The target is a thioredoxin family protein from Microbacteriaceae.

Target sequence: MKIEVLHIDDCPNWEAAGVRVKEALAELGDVSTVVDFRLLSTPDEAARTPFAGSPTISVDGEDLFPSEGRTSDLACRIYFTPDGLAGLPTVQQLIEAIEHHEH

Starting binder: GKLYLRTKVIKREDGKETPVTFDIPLDEKGQIFKVRFGGMKFDAELENLLLKALNEALESGKTVIETDNIRIDVEKEVN

Backbone model:
């Protein structure tokens, strides 16, 4: 399993996304999956990924939170969470999404 | 019509105002939005104010948040 945090320079939260993904992996008992950060600097780079705004979290090349928002535009992402609109998914959302992807 | 949050951000620096307007659609089953700031840096302070304004407008239909150098107006609309 390969996890990437896709991000751009103009948007916050990419480091925090990595921290939350690692917390979710730890809760699932996964200590071996590496989380990579991928900086996208051009629309062409974004177009070759499942990018849907920064940060996007991909697992094996697929957006962990699938949407109709895939874009080559270099933009920031806002997530719906149980606590309202936020710049990141919750750790619990990440646990559930990763667990669902694996199974 | 489709529901969305119409958002206007005004940043004031050195006596100049920089407006940015964008819409966030509400009809995508709640997972993902994108916000583009046209080359303007979107720092943590601006994000915190924007998220607060967006969440208040989701509940109440309209909000205005204003600091010394940032004004955010959000209105829930149908197009």

Every structure and binding outcome here is a computed prediction rather than a measurement.

Q: What is the predicted effect of the binder substitutions E47Q and N55V on binding?

A: Negative, and strongly so. In the starting binder's helix, Glu47 hydrogen-bonds to target Asn13, while Asn55 rests against target Leu85 and hydrogen-bonds to its backbone. The variant cannot be placed reliably on the target, and neither substitution can be blamed alone. The starting binder remains the parent sequence, the best design so far.

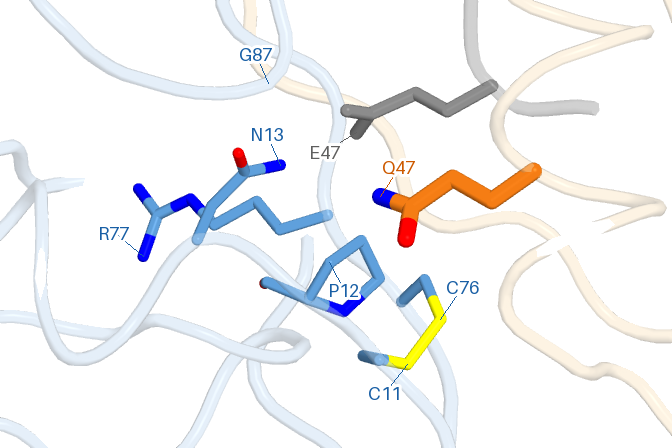
E47Q, with the old side chain in gray, the new one in orange, and target residues including Pro12 and Asn13 in blue. Only one of the repeated predictions is pictured each time, with dashes for its possible hydrogen bonds; a bond that most other predictions lack is treated as absent in the text.

Q: Is the variant with I32T and I70V predicted to bind less or more avidly than the parent sequence?

A: More avidly. On the binder's interface strand, Ile32 lies against target Phe65, Ser67 and Arg77. Thr32 hydrogen-bonds to that serine and arginine and touches target Tyr79, suggesting that a hydroxyl suits this partly polar patch. Binder position 70 makes no lasting target contact, though its contribution is not isolated. Both substitutions carry forward.

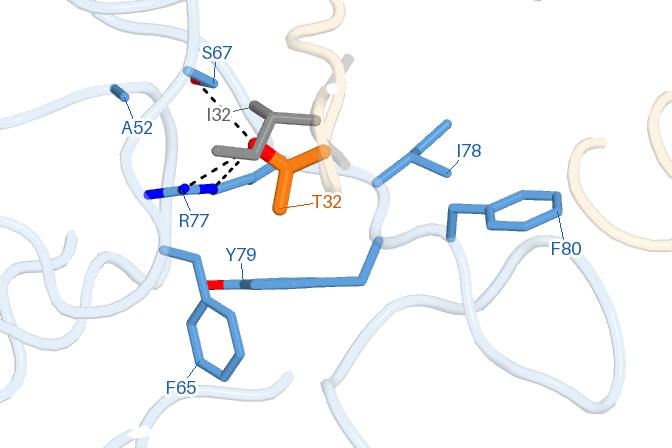
I32T beside target Phe65, Ser67, Arg77 and Tyr79.

Q: Does the modelled binder bind better with E28S?

A: No, about the same. Neither glutamate nor serine at this binder loop position steadily engages the target. Binder Phe37 gains contact with target Cys76, but the parent sequence stays.

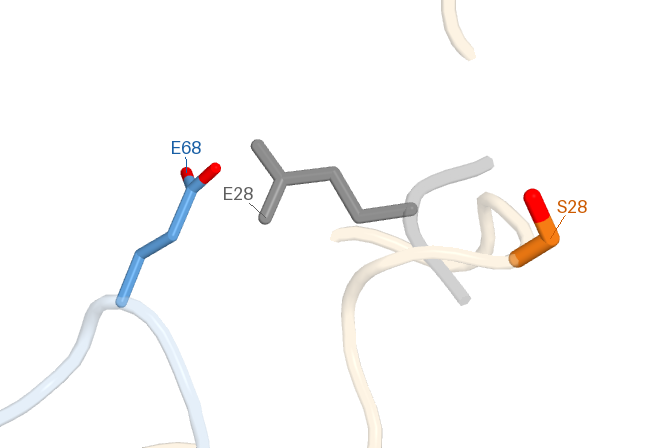
E28S with target Glu68.

Q: Can the variant with V35Y and N55M out-bind the parent sequence in the prediction?

A: No, it falls far short and is dropped. Binder Val35 pairs its backbone with target Cys76 and nestles against target Ile78. Tyrosine may be too bulky there, and methionine cannot reproduce binder Asn55's hydrogen bond. With no trustworthy bound arrangement, both explanations remain guesses.

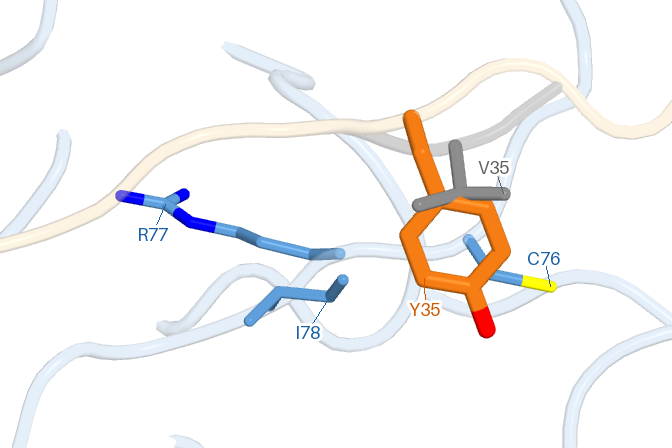
V35Y beside target Cys76, Arg77 and Ile78.

Q: What is the computed effect of T32V with D43M on binding?

A: Negative, so neither is kept. Binder Val32 touches target Leu85 but loses threonine's hydrogen bonds to target Ser67 and Arg77. Because the two side chains are similarly shaped, the missing hydroxyl is a plausible cause. However, binder loop position 43 also loses a faint contact with target Pro12.

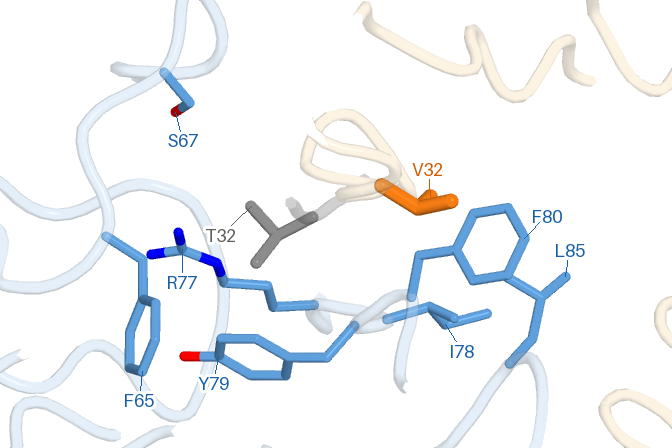
T32V with target Ser67, Arg77, Tyr79 and Leu85.

Q: Would you expect less or more avid binding with E28T and Q31P?

A: About equally avid, by prediction. In the binder loop, Pro31 preserves glutamine's backbone hydrogen bond to target Phe80 and adds contact with target Phe65, while Thr28 stays uninvolved. The parent sequence is unchanged.

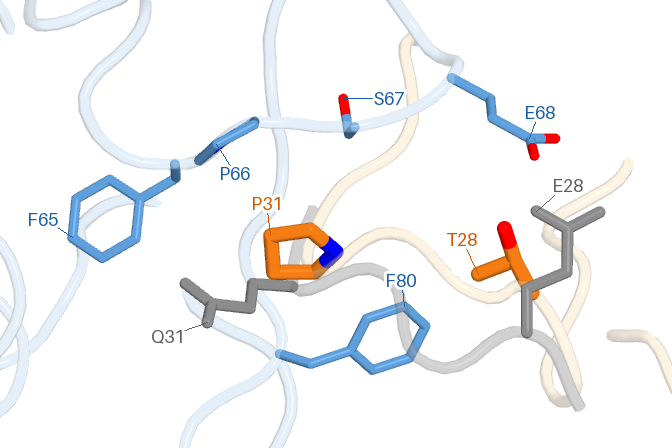
Q31P and E28T near target Phe65, Glu68 and Phe80.

Q: Is the binder predicted to bind better with Q31V?

A: No, about the same, and it is not adopted. Binder Val31 only grazes target Ile78 and Phe80, giving up the backbone hydrogen bond, and binder Leu51 slips off target Leu85. That loop bond appears dispensable here.

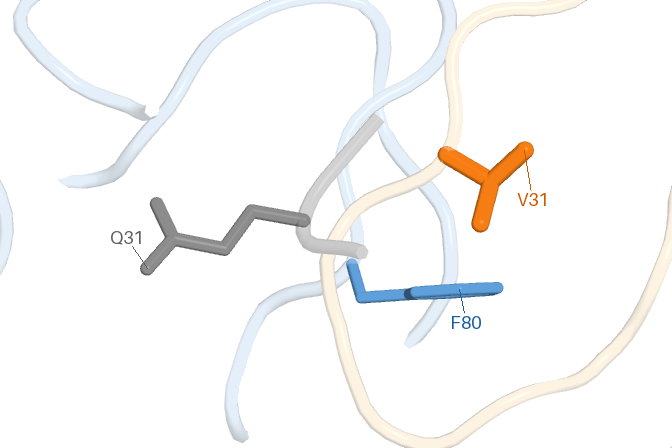
Q31V near target Phe80, with the old binder overlaid on the new pose.

Q: Can the variant with Q31M and L51K out-bind the parent sequence in the model?

A: No, it falls well behind and is discarded. In the binder helix, Leu51 sits against target Ile78, Leu85 and Ala86, whereas lysine reaches only the alanine. Binder Met31 loses the backbone bond to target Phe80, and binder Thr32 loses packing against target Arg77. Since the previous round tolerates losing that bond, placing a charge on a hydrophobic patch seems the likelier problem.

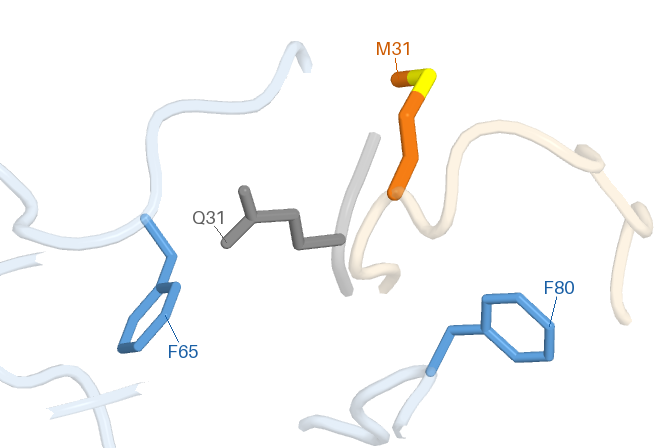
Q31M beside target Phe65 and Phe80.

Q: What effect are L51I and N55R predicted to have on binding?

A: Sharply negative, so the parent sequence stands. Binder Leu51 and Asn55 both meet target Leu85, and replacing them leaves no dependable model of the complex. Isoleucine's different branching or arginine's length and charge might spoil the fit, but this round cannot distinguish them.

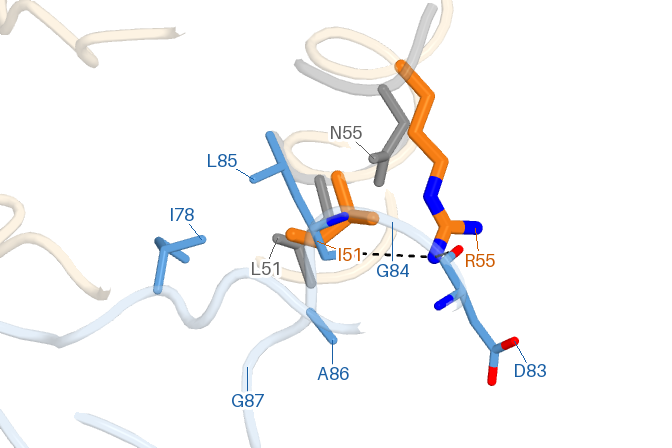
L51I and N55R near target Ile78, Leu85 and Ala86.

Q: With E28Q and E47D, is modelled binding less or more avid?

A: About equally avid, and neither is retained. Binder Asp47 keeps glutamate's contacts with target Pro12 and Asn13, while binder Gln28 brushes target Phe80. Binder Lys41 reaches target Asp10, but packing elsewhere against target Pro12, Arg77 and Ile78 thins, so the changes may cancel.

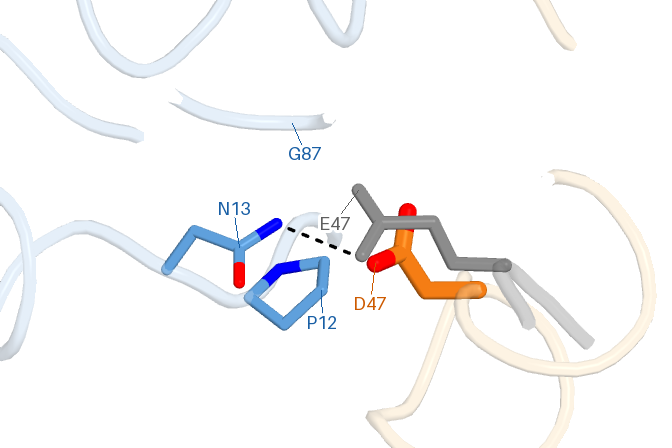
E47D beside target Pro12, Asn13 and Gly87.

Q: Does K34T give better predicted binding?

A: Yes, far better. On the binder's interface strand, Lys34 leans on target Thr71. Thr34 instead tucks against target Ala52 and Gly69 and hydrogen-bonds to their backbones. A short hydroxyl-bearing side chain probably fits these backbone groups better than a long, flexible lysine. Binder Phe37 also gains target Cys76, while binder Phe42 loses target Pro12. K34T joins the parent sequence.

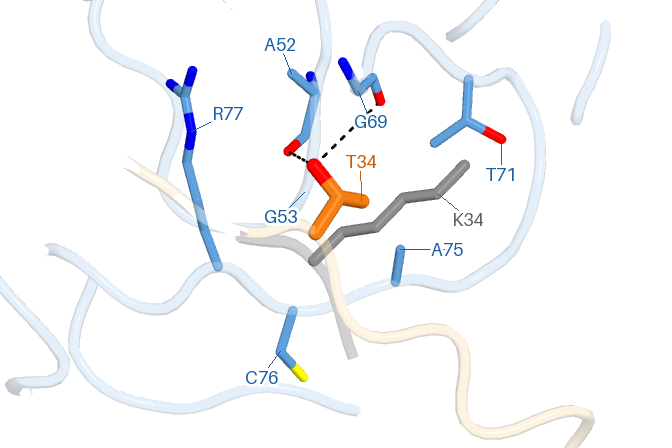
K34T among target Ala52, Gly69 and Thr71.

Q: Can the variant with L51K and N55Y out-bind this parent sequence, as computed?

A: No, it falls far short and is set aside. Binder Lys51 retains target Ala86 but loses target Leu85, and binder Tyr55 gives up both asparagine's packing and its hydrogen bond there. Releasing that leucine plausibly outweighs contacts gained elsewhere with target Ile78 and Asp73, though the two substitutions cannot be separated.

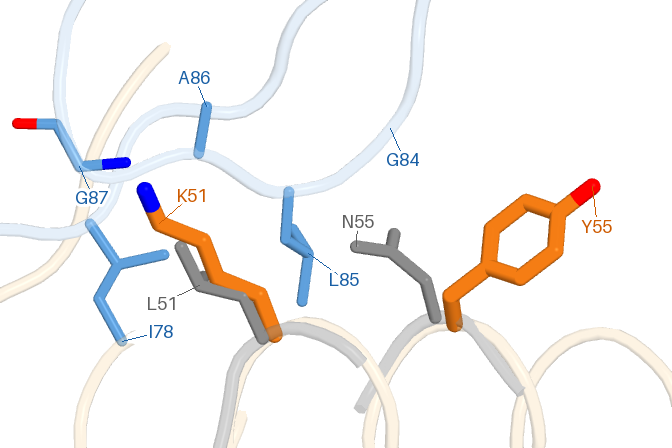
L51K and N55Y near target Ile78, Leu85 and Ala86.

Q: How do G30E and R36H affect predicted binding?

A: Positively, and both carry forward. Binder Gly30 only skims target Phe80, whereas Glu30 reaches target Ser67 and hydrogen-bonds to the backbone of target Glu68, despite their like charges. In another binder loop, His36 lies against target Thr71 and Asp73, replacing arginine's hydrogen bond and salt bridge. Either substitution could supply the gain.

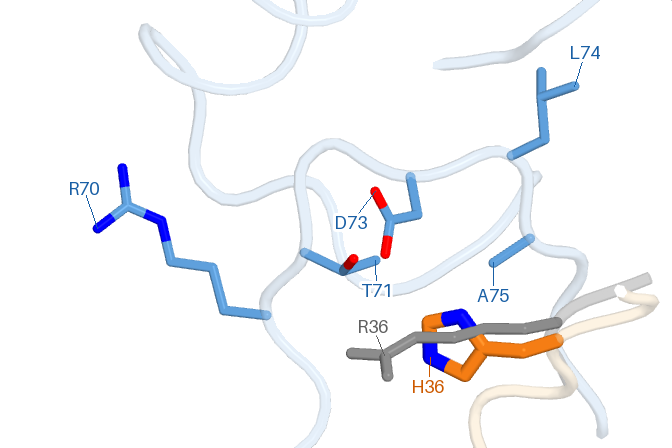
R36H beside target Thr71, Asp73 and Ala75.

Q: Is the variant with L54F and L58S expected to bind less or more avidly?

A: Less avidly, so it is dropped. In the binder helix, Phe54 meets target Ile78 and Leu85 more fully than leucine, but Ser58 keeps little of Leu58's contact with target Leu85. Binder Val35 and Leu51 both lose target Ile78, hinting that the larger ring displaces its neighbours.

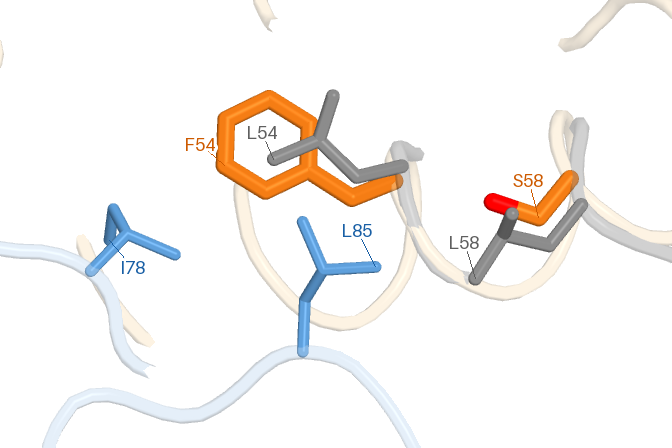
L54F and L58S with target Ile78 and Leu85.

Q: Does the binder bind better with E13Q in the model?

A: No, about the same. This binder strand position lies away from the target with either side chain, and the parent sequence stays.

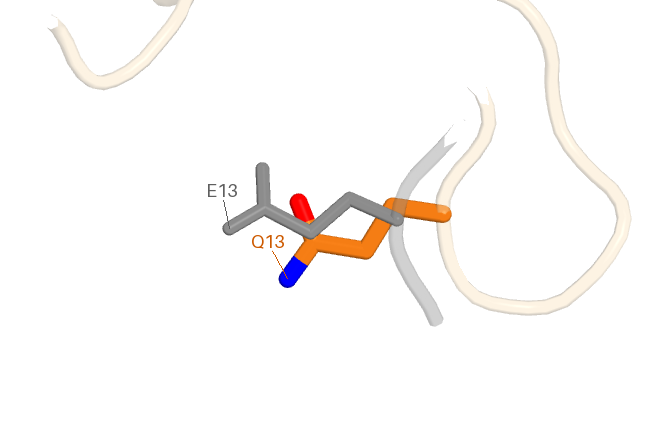
E13Q, with no target residue near enough to draw.

Q: Can E47S with L58N beat the parent sequence's predicted binding?

A: No, it roughly ties and is not kept. Binder Ser47 still touches target Pro12 but loses the hydrogen bond to target Asn13, suggesting that bond is optional. Binder Asn58 scarcely reaches target Leu85, and binder Leu51 loses target Ile78 and Leu85. The contacts do not explain why this costs so little.

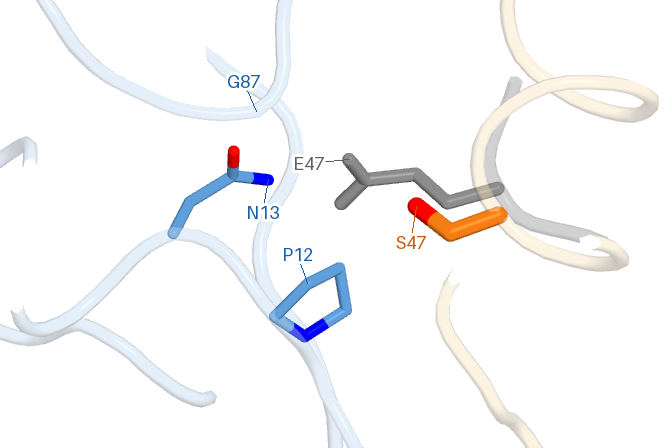
E47S near target Pro12 and Asn13.

Q: What is the modelled effect of I24M on binding?

A: Neutral. From another binder strand, Ile24 touches target Phe80, and methionine extends to target Ile78 and Leu85 too. The extra contact brings no clear benefit, so isoleucine stays.

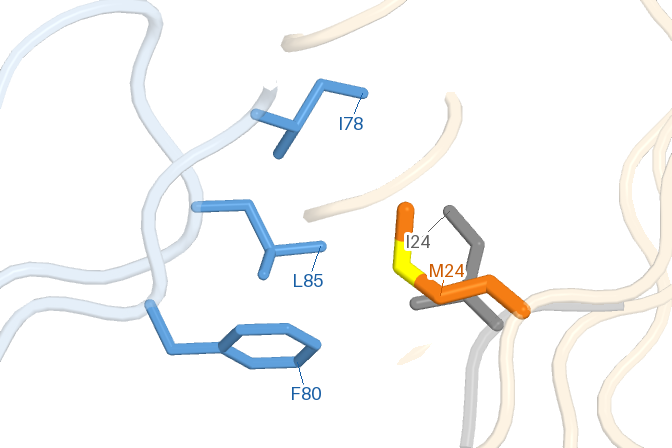
I24M beside target Ile78, Phe80 and Leu85.

Q: Do F42P and E47M make predicted binding less or more avid?

A: More avid, and both are kept. In the binder loop, Pro42 retains phenylalanine's contact with target Cys76 and adds target Asp10, which now forms a salt bridge with binder Lys41. Binder Met47 drops the hydrogen bond to target Asn13 and lies against target Pro12 and Cys76. Proline may steady the loop, and methionine may suit these nonpolar neighbours, but neither is tested alone.

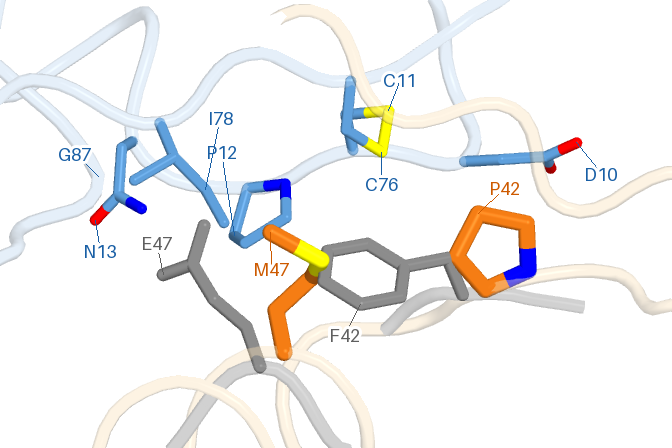
E47M and F42P near target Asp10, Pro12 and Cys76.

The best design overall combines G30E, I32T, K34T, R36H, F42P, E47M and I70V. Its interface is confidently modelled, and its predicted binding is far better than the starting binder's.

Final binder: GKLYLRTKVIKREDGKETPVTFDIPLDEKEQTFTVHFGGMKPDAELMNLLLKALNEALESGKTVIETDNVRIDVEKEVN

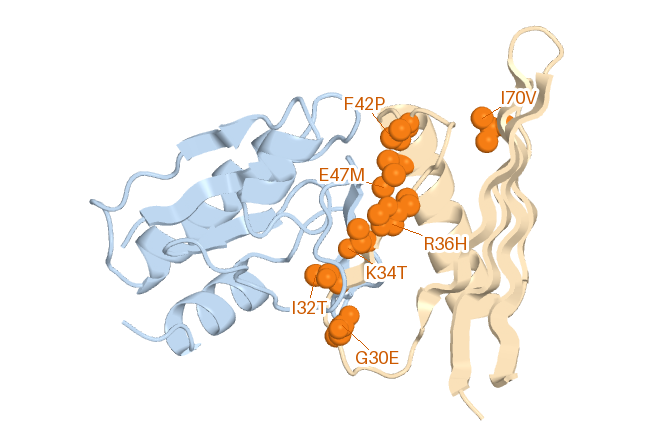
The final complex, with the target in pale blue, the binder in pale orange, and side chains that differ from the start as orange spheres.

For this target, the predictions favor a binder strand whose Phe33 and Val35 pair with the backbone of target Ile78 and Cys76, with small hydroxyl side chains at binder positions 32 and 34. Thr34 has the clearest support, since it is tested alone. They also favor keeping binder Leu51 and Asn55 against target Leu85, supplying hydrophobic packing and a hydrogen bond to its backbone. Around this core, binder Glu30 with His36, and Pro42 with Met47, are favored as pairs.

The predictions discourage replacing binder Leu51 or Asn55: every such variant fares far worse, although each carries two substitutions. With the same caveat, they disfavor valine at binder position 32, tyrosine at 35, and phenylalanine at 54 combined with serine at 58.